Researcher: The target is a peptidase S26 domain-containing protein from Actinomycetota.

Target sequence: MSLLRGIQVGRGQDGVVFTTVQIIGPSMAPAMRTGDYWVVWRTKRLRPGNAVLLHHPLRPDLLIVKRLVAQPEPGWWWVEGDDPVISDDSRSFGPVSATAVVGRVTFRYYPLLRARGM

Starting minibinder sequence: MSEEEREEIKEFAKFIAEHLDKKMTKEEVVSLVEQMKDVYRDAEDEEEAEIFLFFMREFVKAMKEEGFDSELVKIAMEEIEELIQ

This is the structural model for those sequences.
Amino acid sequence: MSLLRGIQVGRGQDGVVFTTVQIIGPSMAPAMRTGDYWVVWRTKRLRPGNAVLLHHPLRPDLLIVKRLVAQPEPGWWWVEGDDPVISDDSRSFGPVSATAVVGRVTFRYYPLLRARGM
Amino acid sequence: MSEEEREEIKEFAKFIAEHLDKKMTKEEVVSLVEQMKDVYRDAEDEEEAEIFLFFMREFVKAMKEEGFDSELVKIAMEEIEELIQ
């Protein structure tokens, strides 16, 4: 599988504390864009506003990135992509189990700046 | 935080530093470290804060070991030291 697909974790970055992800798809634009490389922190301490890497509830072998919006009941999260027009998220598949969350998507390490004179 | 977790965090910090352009600008260093500081500020408890602060300190060490310019290393270090104040 190509590293450009966004579901591969590169060598040395697939640990028990941290991993990385390459973003594929537009649902988290403009904050996270296709091709971006982000650090994922495998923490269980989650709250609304966090972006998270999680297993898709209907296709568990597919990893997706969504933003935590609300916790309708303990152990469950309502998740949404940042672009509501194109996001396949809780608006279509309902809340997700907290156990499906791999971790928090925290900071981008490539590209470092995108708004500069491009 | 276990010894295995500490070693993994050190290795991960090296990985991140190795994948950065050693000729990054000061603005790029500030941008990256500000994102890290935001994660630290967002920590829910001491355990979360300790893990991420340890990562951030190891990242600065890794920048130095990778041969980043001393001014860039200093900027990163000073930004992180602000969190402890």

All structures and binding effects here are computed predictions, not laboratory measurements.

True or false: with p.Ile9Lys and p.Ile16Arg, the binder is predicted to bind less well than its parent sequence.

Modeller: True, far less well. Both sit in helix 1. Ile9 packs against target Val17 and Phe18, which lysine only grazes. Arg16 keeps isoleucine's contact with target Tyr109, but the binder shifts. Charged side chains probably suit this nonpolar surface poorly.

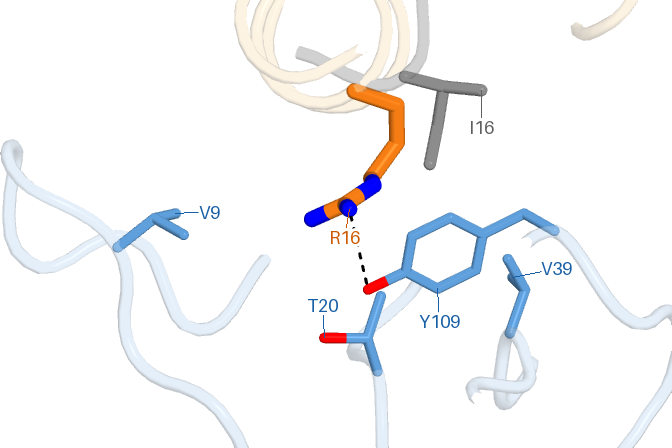
Binder p.Ile16Arg near target Val39 and Tyr109, with the old side chain gray, the new orange and target residues blue. Each close-up shows one of several predicted models, with close polar atoms joined by dashes; the text goes by what most predictions agree on, which may be fewer bonds.

Researcher: Classify the predicted effect of p.Ile9Lys with p.Glu44Leu on binding: increased, decreased or unchanged.

Modeller: Decreased. Lys9 reaches target Val17 but loses Phe18. In the loop after helix 2, Leu44 still touches target Arg47 but cannot form glutamate's salt bridge, and leaves target Arg45. Either mutation could be responsible.

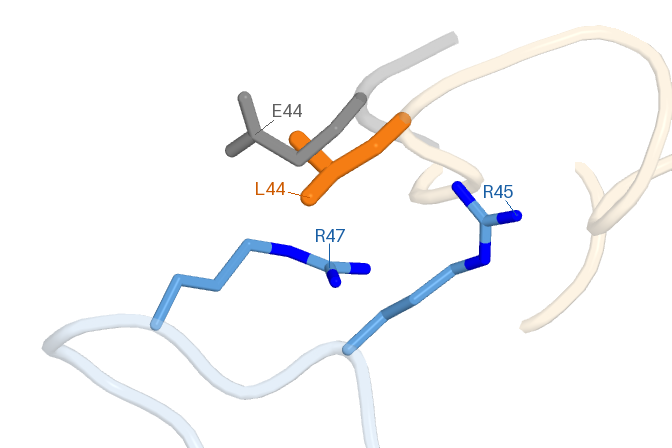
Binder p.Glu44Leu beside target Arg45 and Arg47.

Researcher: Do p.Glu5Met, p.Glu34Gly and p.Glu48Asp reduce the binder's modelled hold?

Modeller: No, it becomes firmer, making this mutant the parent sequence. Met5 in helix 1 touches target Val17 as glutamate does, and position 34 in helix 2 has no lasting contact either way. In helix 3, Asp48 preserves the packing against target Trp41 and Arg45 and the hydrogen bond to target Thr43. These contacts leave the gain unexplained.

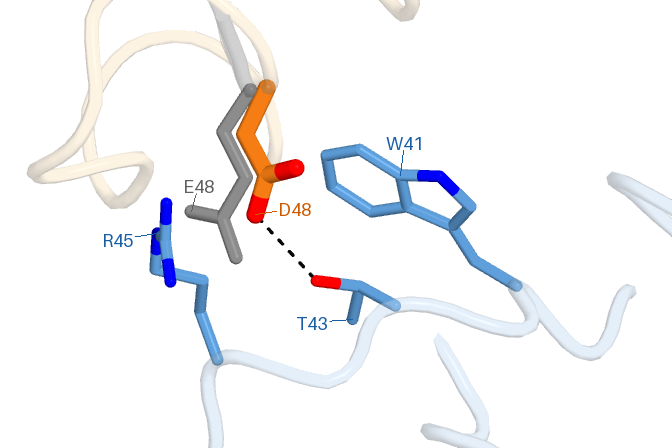
Binder p.Glu48Asp with target Trp41, Thr43 and Arg45.

Researcher: Can the mutant with p.Glu11Asn and p.Phe52Leu out-bind the parent sequence?

Modeller: No, the prediction is roughly a tie, so the parent stays. Asn11 in helix 1 gives up a salt bridge to target Arg11. Leu52 in helix 3 loses target Phe107 but keeps Phe18 and Trp41, so a smaller hydrophobic residue can apparently serve here.

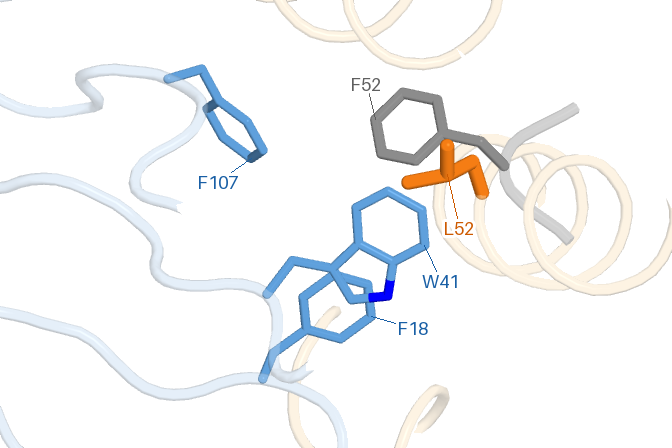
Binder p.Phe52Leu with target Phe18, Trp41 and Phe107.

Researcher: Say whether p.Phe12Val, p.Leu32Glu and p.Val39Ser raise predicted binding.

Modeller: They don't; they lower it sharply. Phe12 in helix 1 spans target Phe18, Thr19, Thr20 and Val39, while valine reaches only Phe18. In helix 2, Glu32 loses leucine's contacts with target Phe107 and Tyr109, and Ser39 loses valine's packing on target Trp41 and Thr106. All three remove hydrophobic contact, a likely cause.

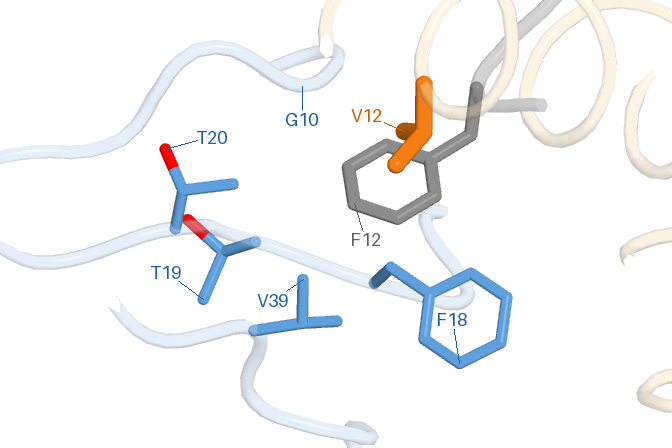
Binder p.Phe12Val with target Phe18, Thr19, Thr20 and Val39.

Researcher: Good or bad for modelled binding: p.Met24Trp, p.Asp48Val and p.Phe55Ala?

Modeller: Very bad. Trp24, in the loop after helix 1, keeps methionine's contact with target Leu112. Val48 cannot hydrogen-bond to target Thr43 and also leaves Arg45, while Ala55 in helix 3 no longer reaches target Phe107. Both polar and aromatic losses may contribute.

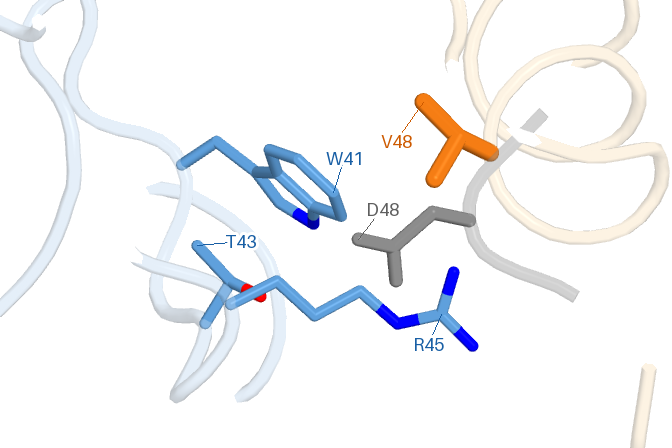
Binder p.Asp48Val with target Trp41, Thr43 and Arg45.

Researcher: True or false: p.Ile16Thr, p.Glu28Arg and p.Ile51Tyr leave predicted binding below the parent sequence's.

Modeller: True, far below. In the parent, Ile16 meets target Tyr109, Glu28 in helix 2 meets target Leu112 and Leu113, and Ile51 in helix 3 meets target Trp41. The mutant cannot be placed reliably on the target, so there are no new contacts to explain the drop.

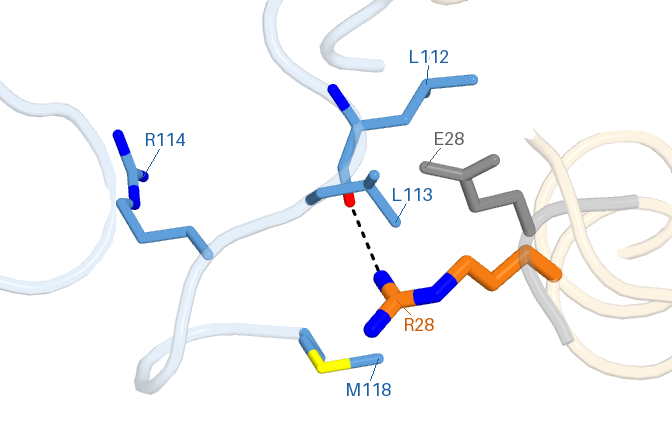
Binder p.Glu28Arg near target Leu112, Leu113 and Arg114.

Researcher: Classify predicted binding with p.Ile9Val, p.Gln35Arg and p.Asp45Asn: increased, decreased or unchanged.

Modeller: Essentially unchanged, and the parent stays. Val9 retains target Val17 and Phe18. Arg35 in helix 2 keeps glutamine's hydrogen bond to the backbone of target Arg108 and adds one to Leu112's backbone, but loses Phe107 and brings positive charges together. Loop residue Asn45 forfeits the salt bridge to target Arg45. Gains and losses may cancel.

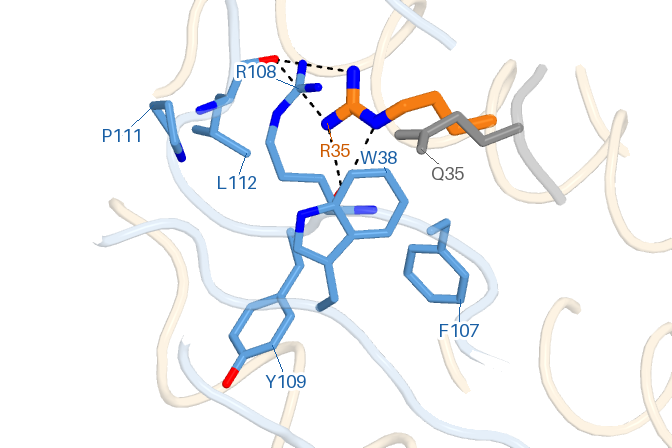
Binder p.Gln35Arg with target Phe107, Arg108 and Leu112.

Researcher: Do p.Phe12Tyr and p.Ser31Thr weaken the predicted hold?

Modeller: Yes, greatly. Tyr12 hydrogen-bonds to the backbone of target Phe18 but loses Thr20 and Val39. Thr31 in helix 2 touches target Leu113 just as serine does. I suspect the added hydroxyl changes how the ring at position 12 seats, though neither mutation appears alone.

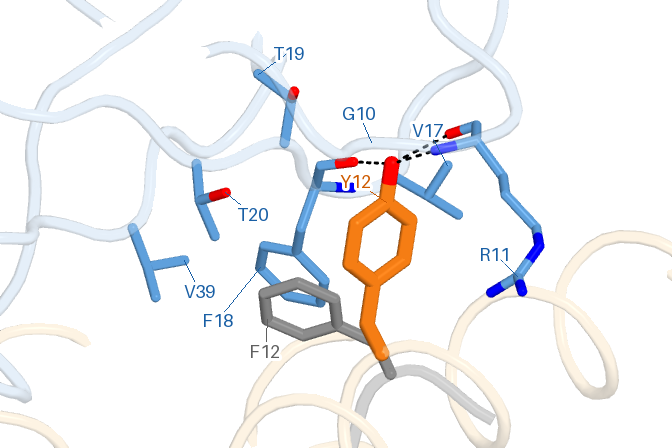
Binder p.Phe12Tyr with target Phe18, Thr19, Thr20 and Val39.

Researcher: Can the mutant with p.Phe12Ile, p.Phe15Ala and p.Phe52Ile out-bind the parent sequence?

Modeller: No, it is predicted to fall far short. Ile12 gains target Val9 but loses Val39. Ala15 in helix 1 drops faint contacts with target Thr20 and Tyr109, and Ile52 misses target Phe107. Binder contacts with target Arg47 and Thr43 also disappear, suggesting that replacing three rings unsettles the wider fit.

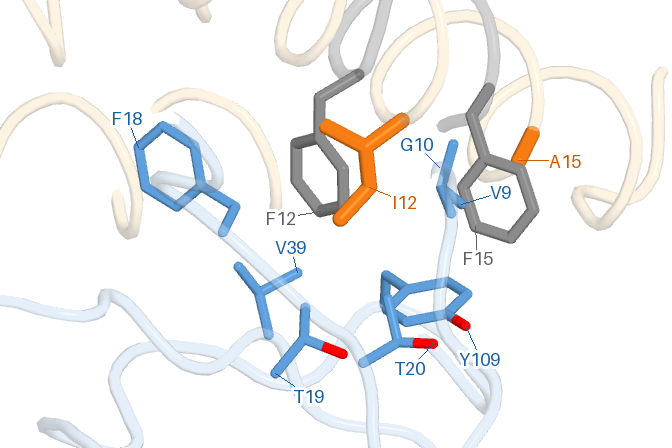
Binder p.Phe12Ile and p.Phe15Ala near target Val9, Phe18, Val39 and Tyr109.

Researcher: Say whether p.Glu8Arg and p.Ala43Thr raise modelled binding.

Modeller: They do, and this becomes the parent sequence. Arg8 in helix 1 rests against target Gly15, which glutamate only brushes. Binder Thr43, in the loop after helix 2, packs on target Trp41, where alanine has no stable contact. Binder Ser31 also gains a hydrogen bond to the backbone of target Leu112. The longer reach of either new side chain may help.

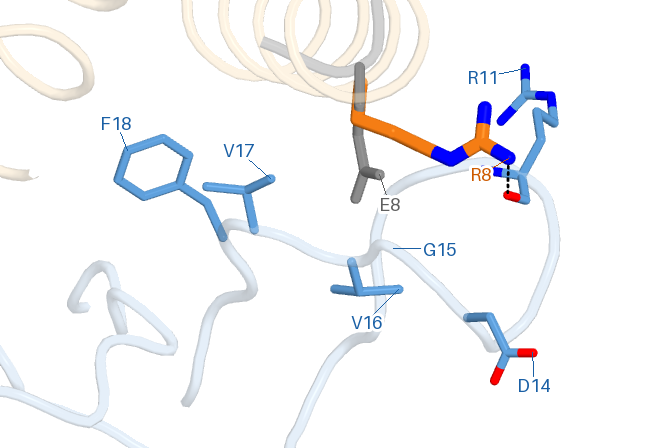
Binder p.Glu8Arg near target Asp14, Gly15 and Val16.

Researcher: Good or bad for predicted binding: p.Thr43Met with p.Glu44Ala?

Modeller: Bad. Met43 still meets target Trp41, but binder Val39 loses that ring. Ala44 gives up the salt bridge to target Arg47 and hardly touches it. As with leucine earlier, the missing negative charge is a plausible cause.

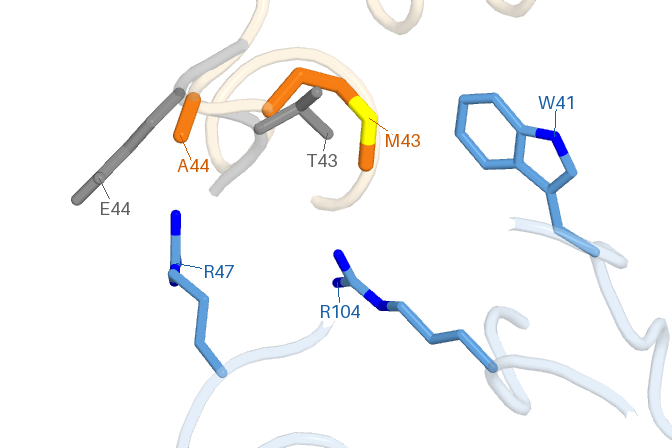
Binder p.Thr43Met and p.Glu44Ala with target Trp41, Arg47 and Arg104.

Researcher: True or false: with p.Ile9Met and p.Phe52Tyr, modelled binding no longer matches the parent sequence's.

Modeller: True, it is much weaker. Met9 keeps target Phe18 but loses Val17. Tyr52 loses target Phe107, and binder Ile51 leaves target Trp41. The tolerated Leu52 mutant shares those last two losses, so the hydroxyl or the missing branched side chain at position 9 seems a likelier cause.

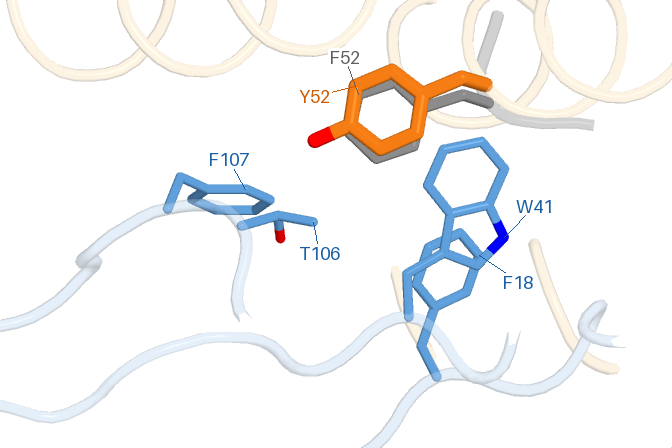
Binder p.Phe52Tyr with target Phe18, Trp41 and Phe107.

Researcher: Classify the predicted effect of p.Arg8Ala, p.Asp48Gln and p.Phe52Glu: increased, decreased or unchanged binding.

Modeller: Strongly decreased. Ala8 leaves target Gly15. Gln48 loses aspartate's hydrogen bond to target Thr43 and the salt bridge it makes with Arg45 in this parent. Glu52 keeps only target Trp41, and a charge probably fares poorly beside that aromatic patch.

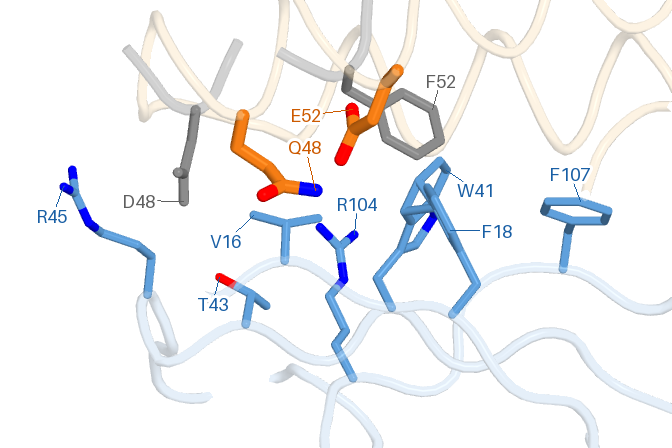
Binder p.Asp48Gln and p.Phe52Glu with target Phe18, Trp41, Thr43 and Arg45.

Researcher: Do p.Glu11Gln and p.Leu32Arg reduce the modelled hold?

Modeller: Yes. Gln11 sheds only marginal contacts with target Gly10 and Arg11. Arg32 trades leucine's packing against target Phe107, Tyr109 and Leu112 for backbone hydrogen bonds to Arg108 and Leu112, close to Arg108's like charge. Together with the glutamate mutant, this suggests position 32 prefers a nonpolar side chain.

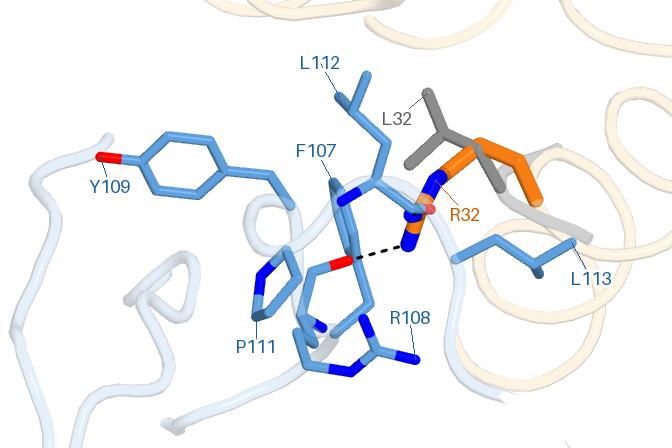
Binder p.Leu32Arg with target Phe107, Arg108, Tyr109 and Leu112.

Researcher: Can the mutant with p.Glu11Asp, p.Glu47Asp and p.Phe52Tyr out-bind the parent sequence?

Modeller: No, it falls short in the prediction. Asp11 loses fleeting contacts with target Gly10 and Arg11, as does Asp47 in helix 3 with target Arg45. Tyr52 again misses target Phe107. Since binder Ile9 is intact here, suspicion of the tyrosine's polar tip grows.

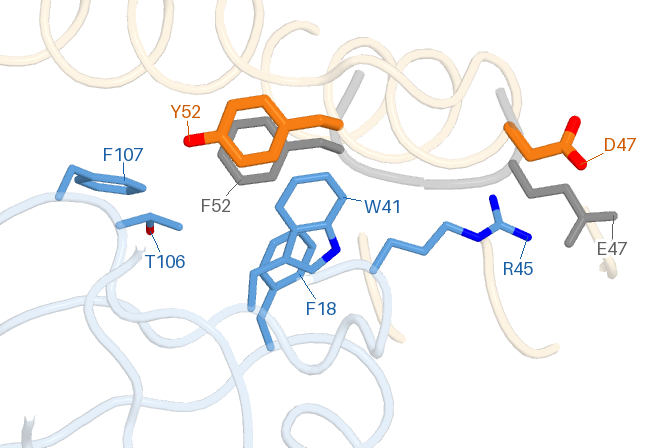
Binder p.Phe52Tyr and p.Glu47Asp with target Phe18, Trp41, Arg45 and Phe107.

Researcher: Say whether p.Glu28Asp, p.Asp45Thr and p.Phe52Val raise predicted binding.

Modeller: They don't; they lower it. Asp28 retains target Leu112 and Leu113. Thr45 loses the salt bridge to target Arg45, although the Asn45 mutant tolerates that. Val52 reaches target Trp41 but neither Phe18 nor Phe107, so it may be too small.

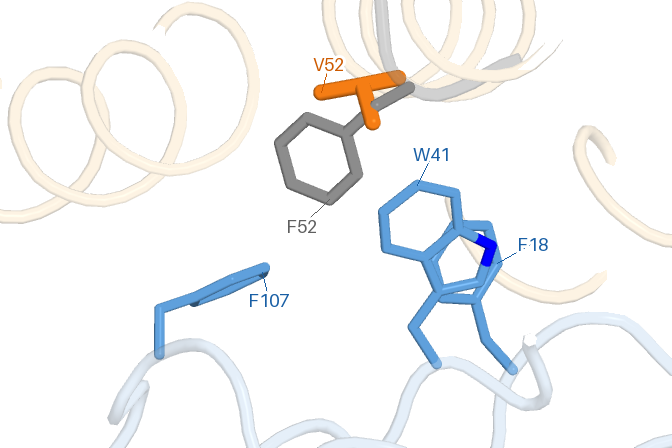
Binder p.Phe52Val with target Phe18, Trp41 and Phe107.

Researcher: Which design is best overall, and what does this target want?

Modeller: The best carries p.Glu5Met, p.Glu8Arg, p.Glu34Gly, p.Ala43Thr and p.Glu48Asp. It has a confidently modelled interface and is predicted to bind better than the starting design.

Final sequence: MSEEMRERIKEFAKFIAEHLDKKMTKEEVVSLVGQMKDVYRDTEDEEDAEIFLFFMREFVKAMKEEGFDSELVKIAMEEIEELIQ

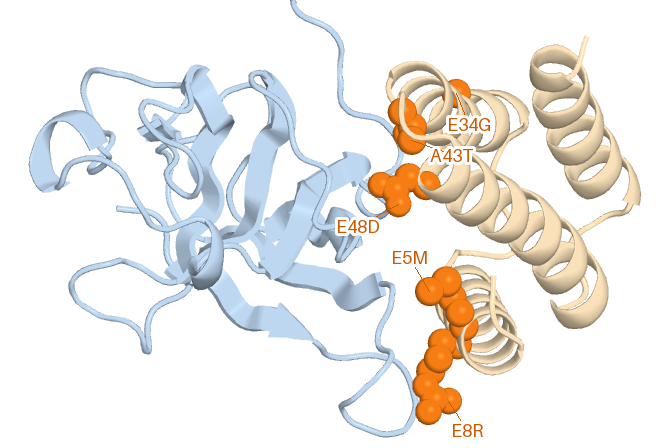
The final complex, with the target pale blue, the binder pale orange and side chains differing from the start as orange spheres.

Modeller: The predictions favor hydrophobic coverage of the target's strands, especially Phe18, Trp41 and Phe107, and of nearby Tyr109 and Leu112. On the binder, that means isoleucine or valine at 9, phenylalanine at 12, leucine at 32, and phenylalanine or perhaps leucine at 52, supported by Ile16, Val39, Ile51 and Phe55.

They also favor acidic residues at binder positions 42, 44 and 48, facing target Arg45, Arg47 and Arg104, while the charge at 45 looks dispensable. Binder Arg8 against target Gly15 and binder Thr43 against target Trp41 help as a pair.

The changes to avoid appear to be charges at 9, 32 or 52, tyrosine at 12 or 52, and shrinking the central phenylalanines to valine or alanine. Every mutant combines mutations, so these preferences for individual positions remain inferences.